# Mutants of a minibinder against Csm2

The target was the type III-A CRISPR-associated protein Csm2 from Myroides.

Target sequence: MSENNSKKGSTYFNPFERDNNKIFNRDNNINTYQSFLLNDLEKVVETKLKNISKTQMRNVFDLIKNCDTVEQIKMTKPKLMYTAGRLTGTAKDYLLNLSKVVILVKDDKDLNYVQKYIETVLAYHKYYARN

Starting minibinder sequence: SEKVRELKRLLEEFERMLENGASDSDLDRVFNEISQVLVQMPVSEHSDVIAEIVIFVRAFRRYARSGSERAREELRAILKPIIRKL

Modelled complex:
């Protein structure tokens, strides 16, 4: 990821940058959420996430899936940041951005949405991952 | 489960419509119903079906982009195994 000077916006990959509300369906719009899950995420995985290994992606999925409470998923932030610190490129950026998403979970509905999100990413990743 | 059974029924309807030469707009309507069931189902049921639904969605997108008979045949060919697994 290239560093930009302070006068420019980010040019790096950020699947969450423009609308964290889509992950949580905060606009409560089924058509927009459907398009996000089924169209937008496939493109993100195909173009940006091939280099995250299947093992790394499974580990992230297991971490998020095993959360039963809002407090538990917020506590995944340090683990996601630690894992990201050992990566480079888009894999690192993805995990850092996911670490910002998990602390936005407010209730069980948000938790379910994030878990569906990561399951969908994992499902597409199986088709595009390089190993 | 209730949402998985609803998903299966809709996929069976989609298969019948495809076999009977339904219009693209009718197929789009049923695809949207399938997608809405997926969005509405609980996480535990989503986990059981998402791999199969991704296969279907990818095949439908290829058909929707091209409209070709080859893409239509590929879509038809993947439906029976998917329905059987659900």
């Amino acid at each position: 990821m290239s560093e930009n000077n302070s006068k420019k916006g980010s040019t790096y990959f950020n699947p969450f940058e423009r609308d964290n509300n889509k992950i949580f369906n905060r606009d409560n719009n089924i058509n927009t959420y459907q398009s996000f899950l089924l169209n937008d995420l496939e493109k993100v995985v195909e173009t940006k996430l091939k280099n995250i290994s299947k093992t790394q992606m499974r580990n992230v999925f297991d971490l998020i899936k095993n959360c039963d409470t809002v407090e538990q998923i917020k506590m995944t932030k340090p683990k996601l940041m630690y894992t990201a610190g050992r990566l480079t490129g888009t894999a690192k950026d993805y995990l850092l951005n996911l670490s910002k998403v998990v602390i936005l979970v407010k209730d069980d509905k948000d938790l379910n949405y994030v878990q569906k999100y990561i399951e969908t990413v994992l499902a597409y990743h199986k088709y595009y991952a390089r190993n | 489960s209730e949402k998985v059974r609803e998903l299966k029924r809709l996929l069976e309807e989609f298969e019948r419509m495809l076999e009977n030469g339904a219009s693209d707009s009718d197929l789009d309507r049923v695809f949207n119903e399938i997608s809405q069931v997926l969005v509405q189902m609980p996480v535990s049921e989503h986990s059981d079906v998402i791999a199969e639904i991704v296969i279907f969605v990818r095949a439908f997108r290829r058909y929707a982009r091209s409209g070709s008979e080859r893409a239509r045949e590929e879509l038809r060919a993947i439906l029976k195994p998917i329905i059987r697994k659900l």

All structures and binding effects reported here were computed, and none was measured.

## 1. H46F

His46, in helix 3 of the binder, lay against target Lys116 and Glu119 and formed a hydrogen bond with the glutamate. H46F was evaluated for its effect on binding, and the prediction was favorable. The mutant became the baseline.

Phe46 gave up the hydrogen bond but stayed against Lys116 and Glu119 and also reached target Leu37. Elsewhere, binder Arg61 gained a hydrogen bond to the backbone of target Leu38. The leucine and the aliphatic parts of the charged side chains probably formed a surface better suited to a nonpolar ring.

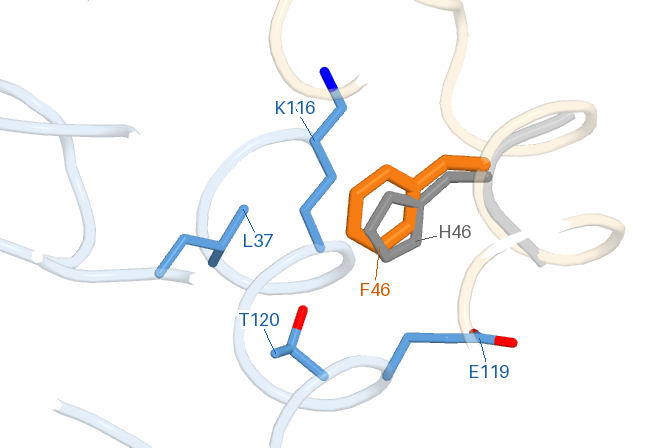
H46F near target Leu37, Lys116, Glu119 and Thr120, with the old side chain in gray, the new one in orange and target residues in blue. The close-ups each come from a single predicted structure, whose polar contacts are dashed; the text goes by what most predictions agree on, which may be fewer bonds.

## 2. M41N

Binder Met41, in the loop between helices 2 and 3, made a backbone hydrogen bond to target Lys116. In this binder, M41N was predicted to reduce binding sharply, and the baseline was retained.

The mutant could not be placed reliably on the target. Asparagine can make the same backbone bond, so the earlier contact did not explain the result. The methionine side chain may have helped hold the loop in shape.

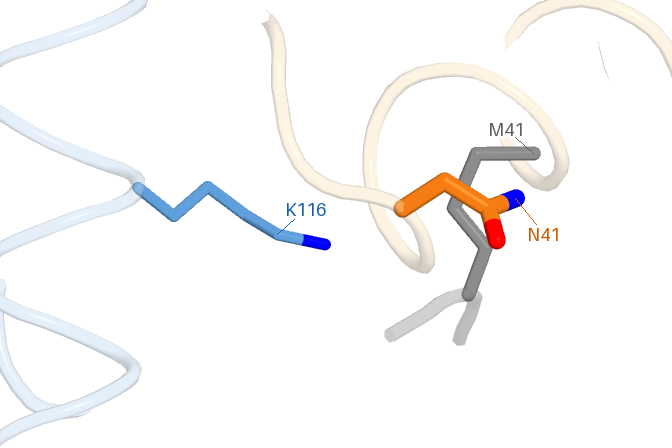
M41N beside target Lys116.

## 3. A51D

Ala51, in binder helix 3, only grazed target Ala123. For A51D, the predicted outcome was a gain of affinity, and the change was carried forward.

Asp51 rested against target Lys126 and formed a salt bridge with it. Binder Arg58 gained a hydrogen bond to target Tyr127, while binder Val54 lost contact with that ring. The gain probably came from giving the lysine an oppositely charged partner at a position that had contributed little.

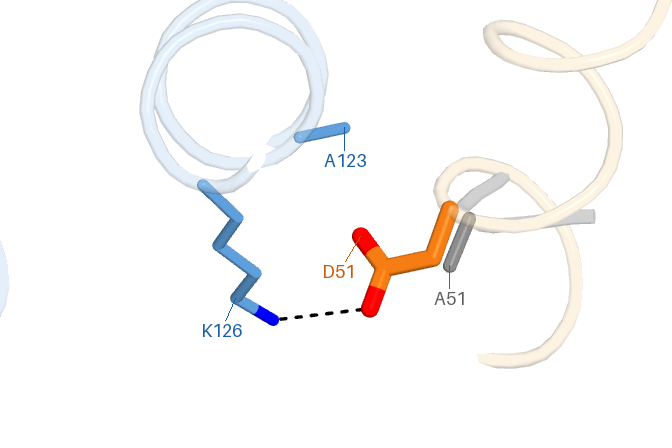
A51D with target Ala123 and Lys126.

## 4. F56I

Phe56, in binder helix 3, had no persistent contact with the target. When F56I was evaluated for binding, the computed call was favorable, and the mutant became the baseline.

Ile56 also stayed clear of the target. Binder Gln36 gained a backbone hydrogen bond to target Gln34, and binder Val54 returned to target Tyr127. Hydrogen bonds were lost from binder Arg58 to target Tyr127 and Tyr128, and from binder Arg61 to target Asn39. These mixed shifts offered no clear explanation, although altered packing within the binder was a possibility.

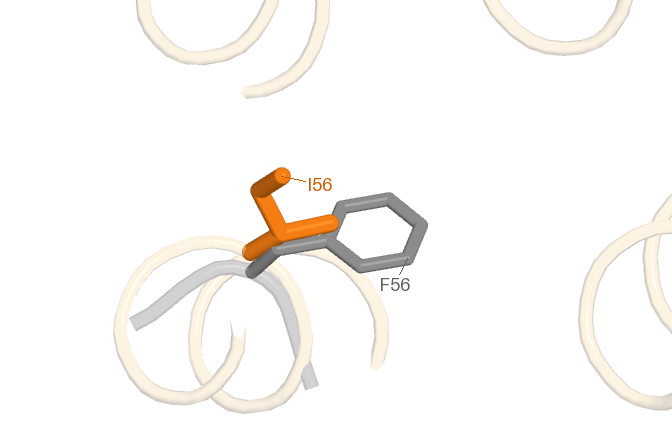
F56I, with no target residue close enough to be drawn.

## 5. R61D

Arg61, in binder helix 3, formed a salt bridge with target Glu42 and a hydrogen bond to the backbone of target Leu38. R61D greatly reduced the predicted binding and was discarded.

Asp61 made no lasting contact with the target. Binder Arg58 moved off target Tyr124 and gained a hydrogen bond to Tyr128. The likely cause was the loss of a long, positively charged hydrogen-bond donor, perhaps compounded by a negative charge near Glu42.

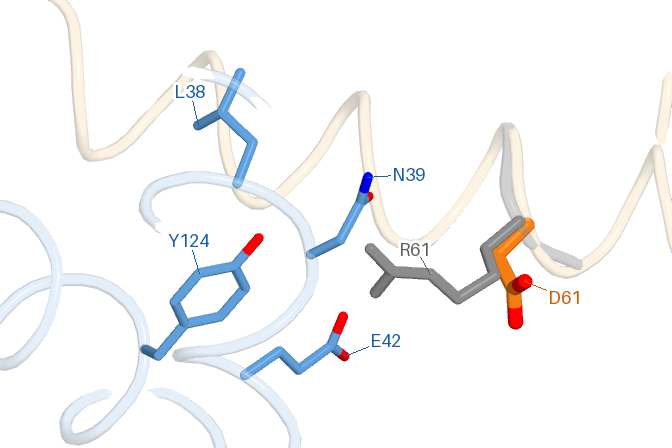
R61D with target Leu38, Asn39, Glu42 and Tyr124.

## 6. S47P

Binder Ser47, early in helix 3, formed a hydrogen bond with target Glu119. The predicted outcome of S47P was a large loss of affinity, so the baseline stood.

Pro47 still lay against Glu119, but without the hydrogen bond. Proline has neither a hydroxyl nor a backbone NH to donate, and its ring may also have distorted the helix.

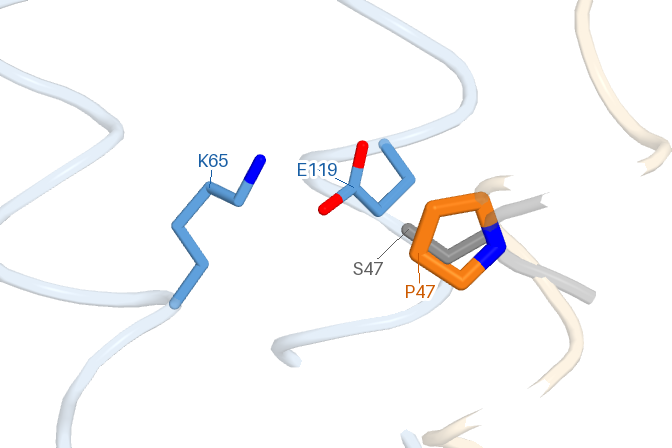
S47P with target Lys65 and Glu119.

## 7. V54F

Val54, in binder helix 3, sat against target Ala123, Tyr124 and Tyr127. V54F was assessed for its effect on binding, and the prediction was strongly unfavorable. The change was not kept.

Phe54 retained Ala123 and Tyr124, left Tyr127, and reached target Leu38 and Thr120. Binder Leu38 lost contact with target Leu38, binder Phe46 lost target Leu37, and binder Gln36 lost its backbone hydrogen bond to target Gln34. The ring was probably too large for the site and pushed other parts of the interface apart.

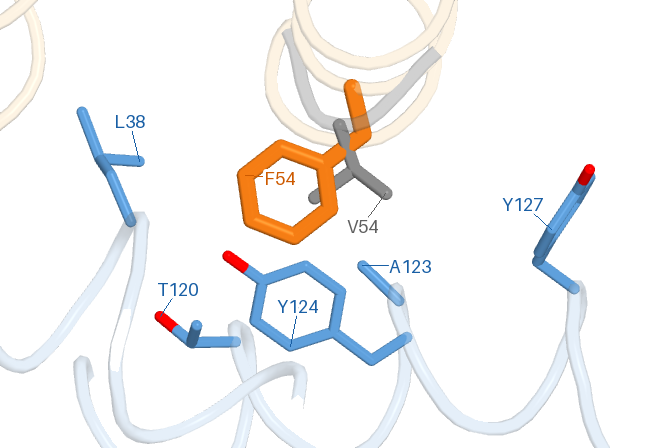
V54F among target Leu38, Thr120, Ala123, Tyr124 and Tyr127.

## 8. R61L

This mutant returned to binder Arg61, which paired with target Glu42 and donated a hydrogen bond to the target Leu38 backbone. In this binder, R61L was expected to reduce binding severely, and arginine was retained.

Leu61 only brushed target Asn39 and Glu42. Binder Gln36 lost its hydrogen bonds to target Asn31 and Gln34. Binder Leu38 separated from target Leu38, although it gained a backbone hydrogen bond to target Lys116. Because a neutral residue also fared badly, the missing arginine interactions, more than charge repulsion, probably explained the results at position 61.

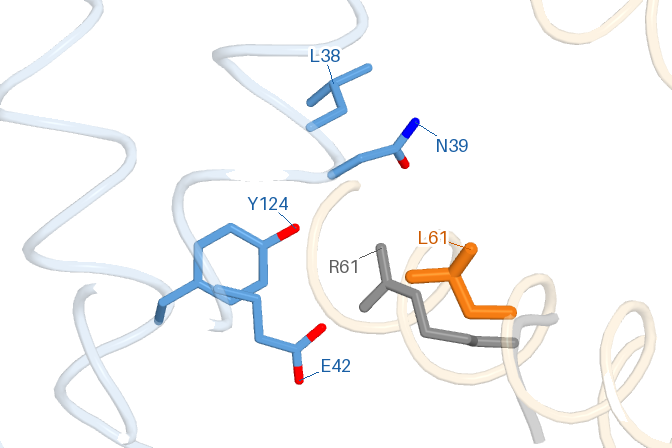
R61L with target Leu38, Asn39, Glu42 and Tyr124.

## 9. M41K and R61H

In the baseline, the backbone of binder loop residue Met41 bonded to target Lys116, and binder Arg61 engaged target Glu42 and the Leu38 backbone. For M41K with R61H, the predicted outcome was a large loss of affinity. Neither change was carried forward.

No dependable binding arrangement emerged. Histidine is shorter than arginine and usually uncharged, and lysine put a charge in place of a nonpolar loop residue. Both positions had already proved sensitive in the predictions, but the effects of these changes could not be separated.

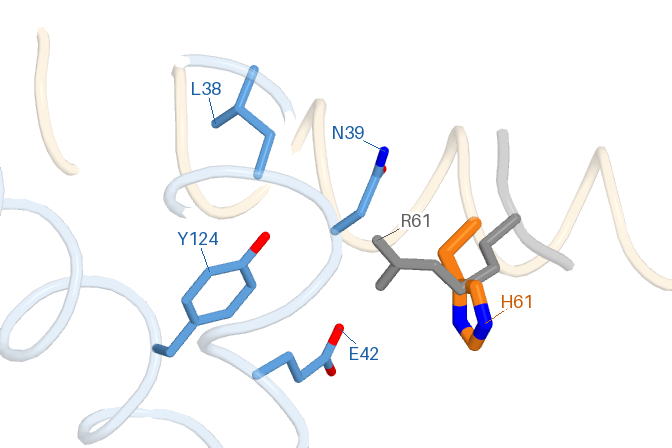
R61H, with the mutant laid onto the earlier design's pose, near target Leu38, Asn39, Glu42 and Tyr124.

## 10. Q36F

Gln36, in binder helix 2, touched target Ile30, formed a hydrogen bond with Asn31 and made a backbone hydrogen bond to Gln34. Q36F was evaluated for binding, and the computed call was unfavorable. The baseline was unchanged.

Phe36 kept the Ile30 contact and the backbone bond but not the bond to Asn31. Binder Gln40 lost contact with Ile30, while binder Arg61 gained a hydrogen bond to target Asn39. This partly polar site appeared to suit an amide better than an aromatic ring.

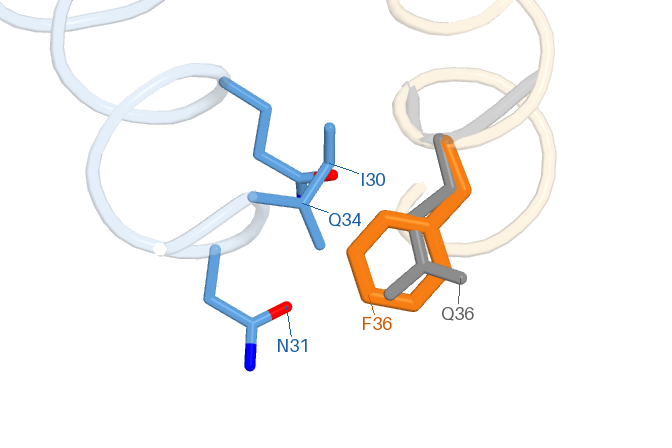
Q36F with target Ile30, Asn31 and Gln34.

## 11. S35M and V39I

In binder helix 2, Ser35 lay against target Gln34. Val39 touched target Ile30, Tyr33 and Gln34 and made a backbone hydrogen bond to Lys116. Together, S35M and V39I reduced the predicted binding and were set aside.

Met35 touched target Leu38 as well as Gln34, while Ile39 lost Gln34 and kept its other contacts. In helix 3, binder Ser47, Asp51 and Ile55 settled against target Glu119, Lys126 and Tyr127, respectively. However, binder Gln36 lost its hydrogen bonds to target Asn31 and Gln34, and binder Leu38 left target Leu38. The added bulk may have displaced helix 2, although neither change could be blamed individually.

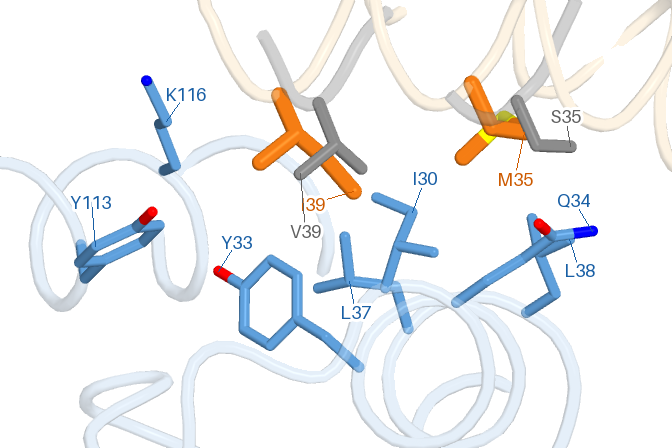
V39I and S35M with target Ile30, Tyr33, Gln34, Leu37, Leu38, Tyr113 and Lys116.

## 12. L38E

Binder Leu38, in helix 2, made a hydrophobic contact with the target's own Leu38. The predicted outcome of L38E was a steep loss of affinity, and the leucine was kept.

The binder adopted a different position on the target, in which Glu38 had no consistent partner. Burying a carboxylate against leucine is costly, which probably disfavored the original arrangement.

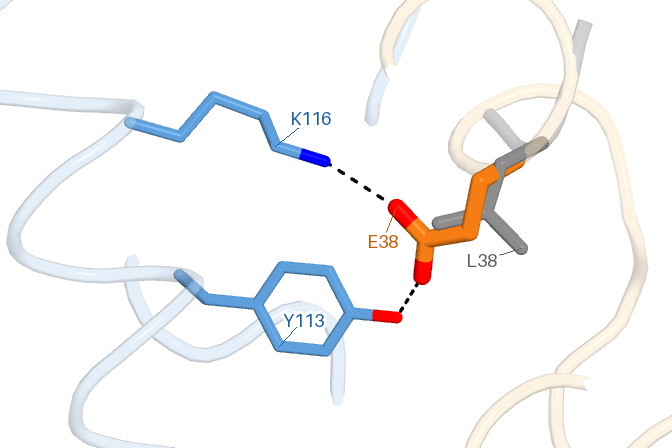
L38E, with the old binder laid onto the new pose, near target Tyr113 and Lys116.

## 13. I50L and R58E

In binder helix 3, Ile50 rested on target Thr120. Arg58 lay against target Glu42, Tyr124 and Tyr127 and formed a salt bridge with the glutamate. I50L and R58E were evaluated together for binding, and the prediction was strongly unfavorable. The baseline stood.

The mutant's position on the target was uncertain, so no new contacts could be assigned. Charge reversal beside Glu42 was a plausible cause, but the altered side-chain shape at position 50 could also have contributed.

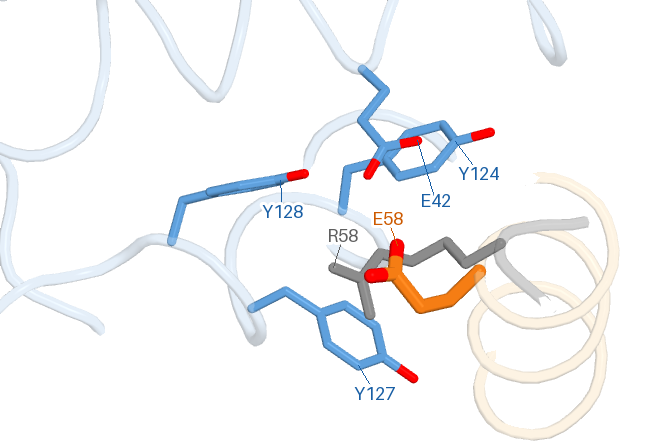
R58E, with the mutant laid onto the earlier design's pose, near target Glu42, Tyr124, Tyr127 and Tyr128.

## 14. V4M and S35G

Val4, in binder helix 1, had no regular contact with the target, and Ser35, in helix 2, touched target Gln34. In this binder, V4M with S35G was predicted to boost binding, and the mutant became the baseline.

Met4 remained off the interface, and Gly35 only skimmed target Gln34 and Leu38. Binder Gln36 settled against target Asn31 but lost its backbone bond to Gln34. Binder Arg58 traded contact with target Tyr124 for a hydrogen bond to Tyr128, and binder Val39 left target Ile30. Glycine may have let helix 2 seat differently, but the contacts gave no clear reason, and neither change was tested alone.

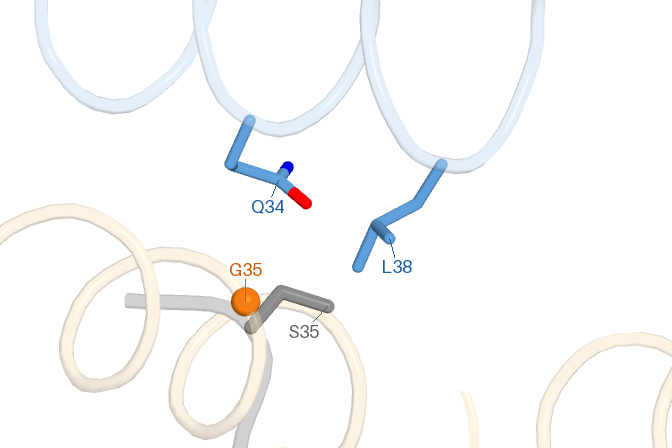
S35G with target Gln34 and Leu38.

## 15. F46D

Phe46, in binder helix 3, lay against target Leu37, Lys116 and Glu119. For F46D, the predicted outcome was a large loss of affinity, and the change was rejected.

Asp46 formed a salt bridge with Lys116 but lost Leu37 and sat close to the like charge of Glu119. Binder Ser47 lost its hydrogen bond to Glu119, and a backbone bond to Lys116 shifted from binder Val39 to binder Leu38. Binder Val39 and Val43 gained contacts with target Ile30 and Lys65, respectively. Repulsion and lost packing probably outweighed the salt bridge, consistent with the predicted order of phenylalanine, then histidine, then aspartate.

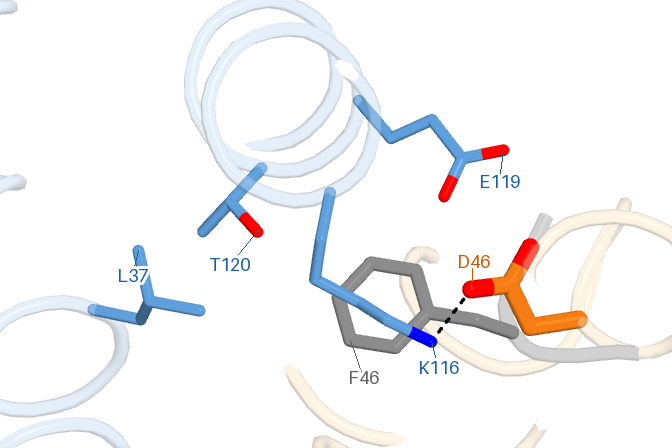
F46D with target Leu37, Lys116, Glu119 and Thr120.

## 16. V57P

Val57, in binder helix 3, touched target Leu38. V57P was evaluated for its effect on binding, and the computed call was strongly unfavorable. The baseline was retained.

No reliable bound structure was obtained. Proline within a helix interrupts backbone hydrogen bonding, and it probably disturbed the segment that presented Val54, Arg58 and Arg61 to the target.

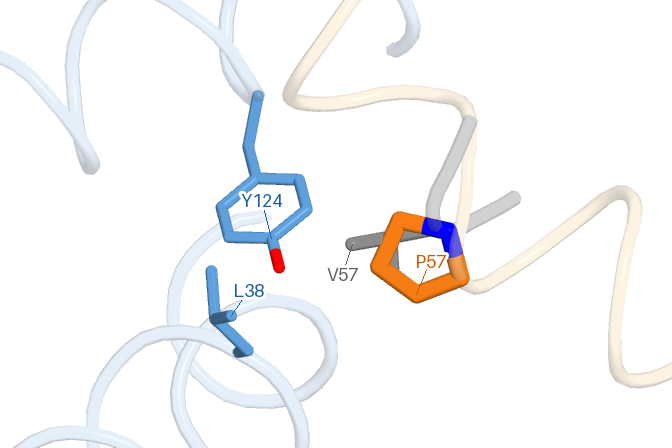
V57P, with the mutant laid onto the earlier design's pose, near target Leu38 and Tyr124.

## Final design and interface preferences

The best design was mutant 14, which carried V4M, S35G, H46F, A51D and F56I. Its predicted binding was far better than that of the starting design, and its interface was modelled with confidence.

Final sequence: SEKMRELKRLLEEFERMLENGASDSDLDRVFNEIGQVLVQMPVSEFSDVIDEIVIIVRAFRRYARSGSERAREELRAILKPIIRKL

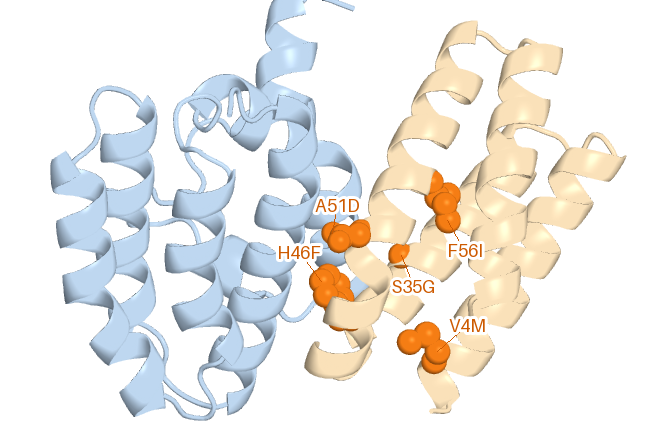
The whole final complex, with the target in pale blue, the binder in pale orange and side chains that differ from the start as orange spheres.

The predictions favored a nonpolar center built from binder helices 2 and 3. Binder Leu38 and Val57 covered target Leu38, Val39 met Tyr33 and Gln34, and Ile50 met Thr120. Position 46 favored a nonpolar aromatic ring against target Leu37, Lys116 and Glu119, whereas position 54 favored a compact valine against Ala123 and Tyr124.

Around this center, the predictions favored matched polar partners: binder Arg58 and Arg61 for target Glu42, Asp51 for Lys126, Ser47 for Glu119 and Gln36 for Asn31. Arg61 also bonded to the target Leu38 backbone, and none of its tested replacements was tolerated. Methionine was preferred at loop position 41, whose backbone bonded to target Lys116. Ile56 helped without touching the target, while Met4 and Gly35 were supported only as a pair.

The predictions argued against acidic residues at binder positions 38, 46 and 61, phenylalanine at 36 and 54, asparagine at 41, and proline at 47 and 57. Combined changes also suggested, less firmly, avoiding a negative charge at 58 and extra bulk at 35 and 39.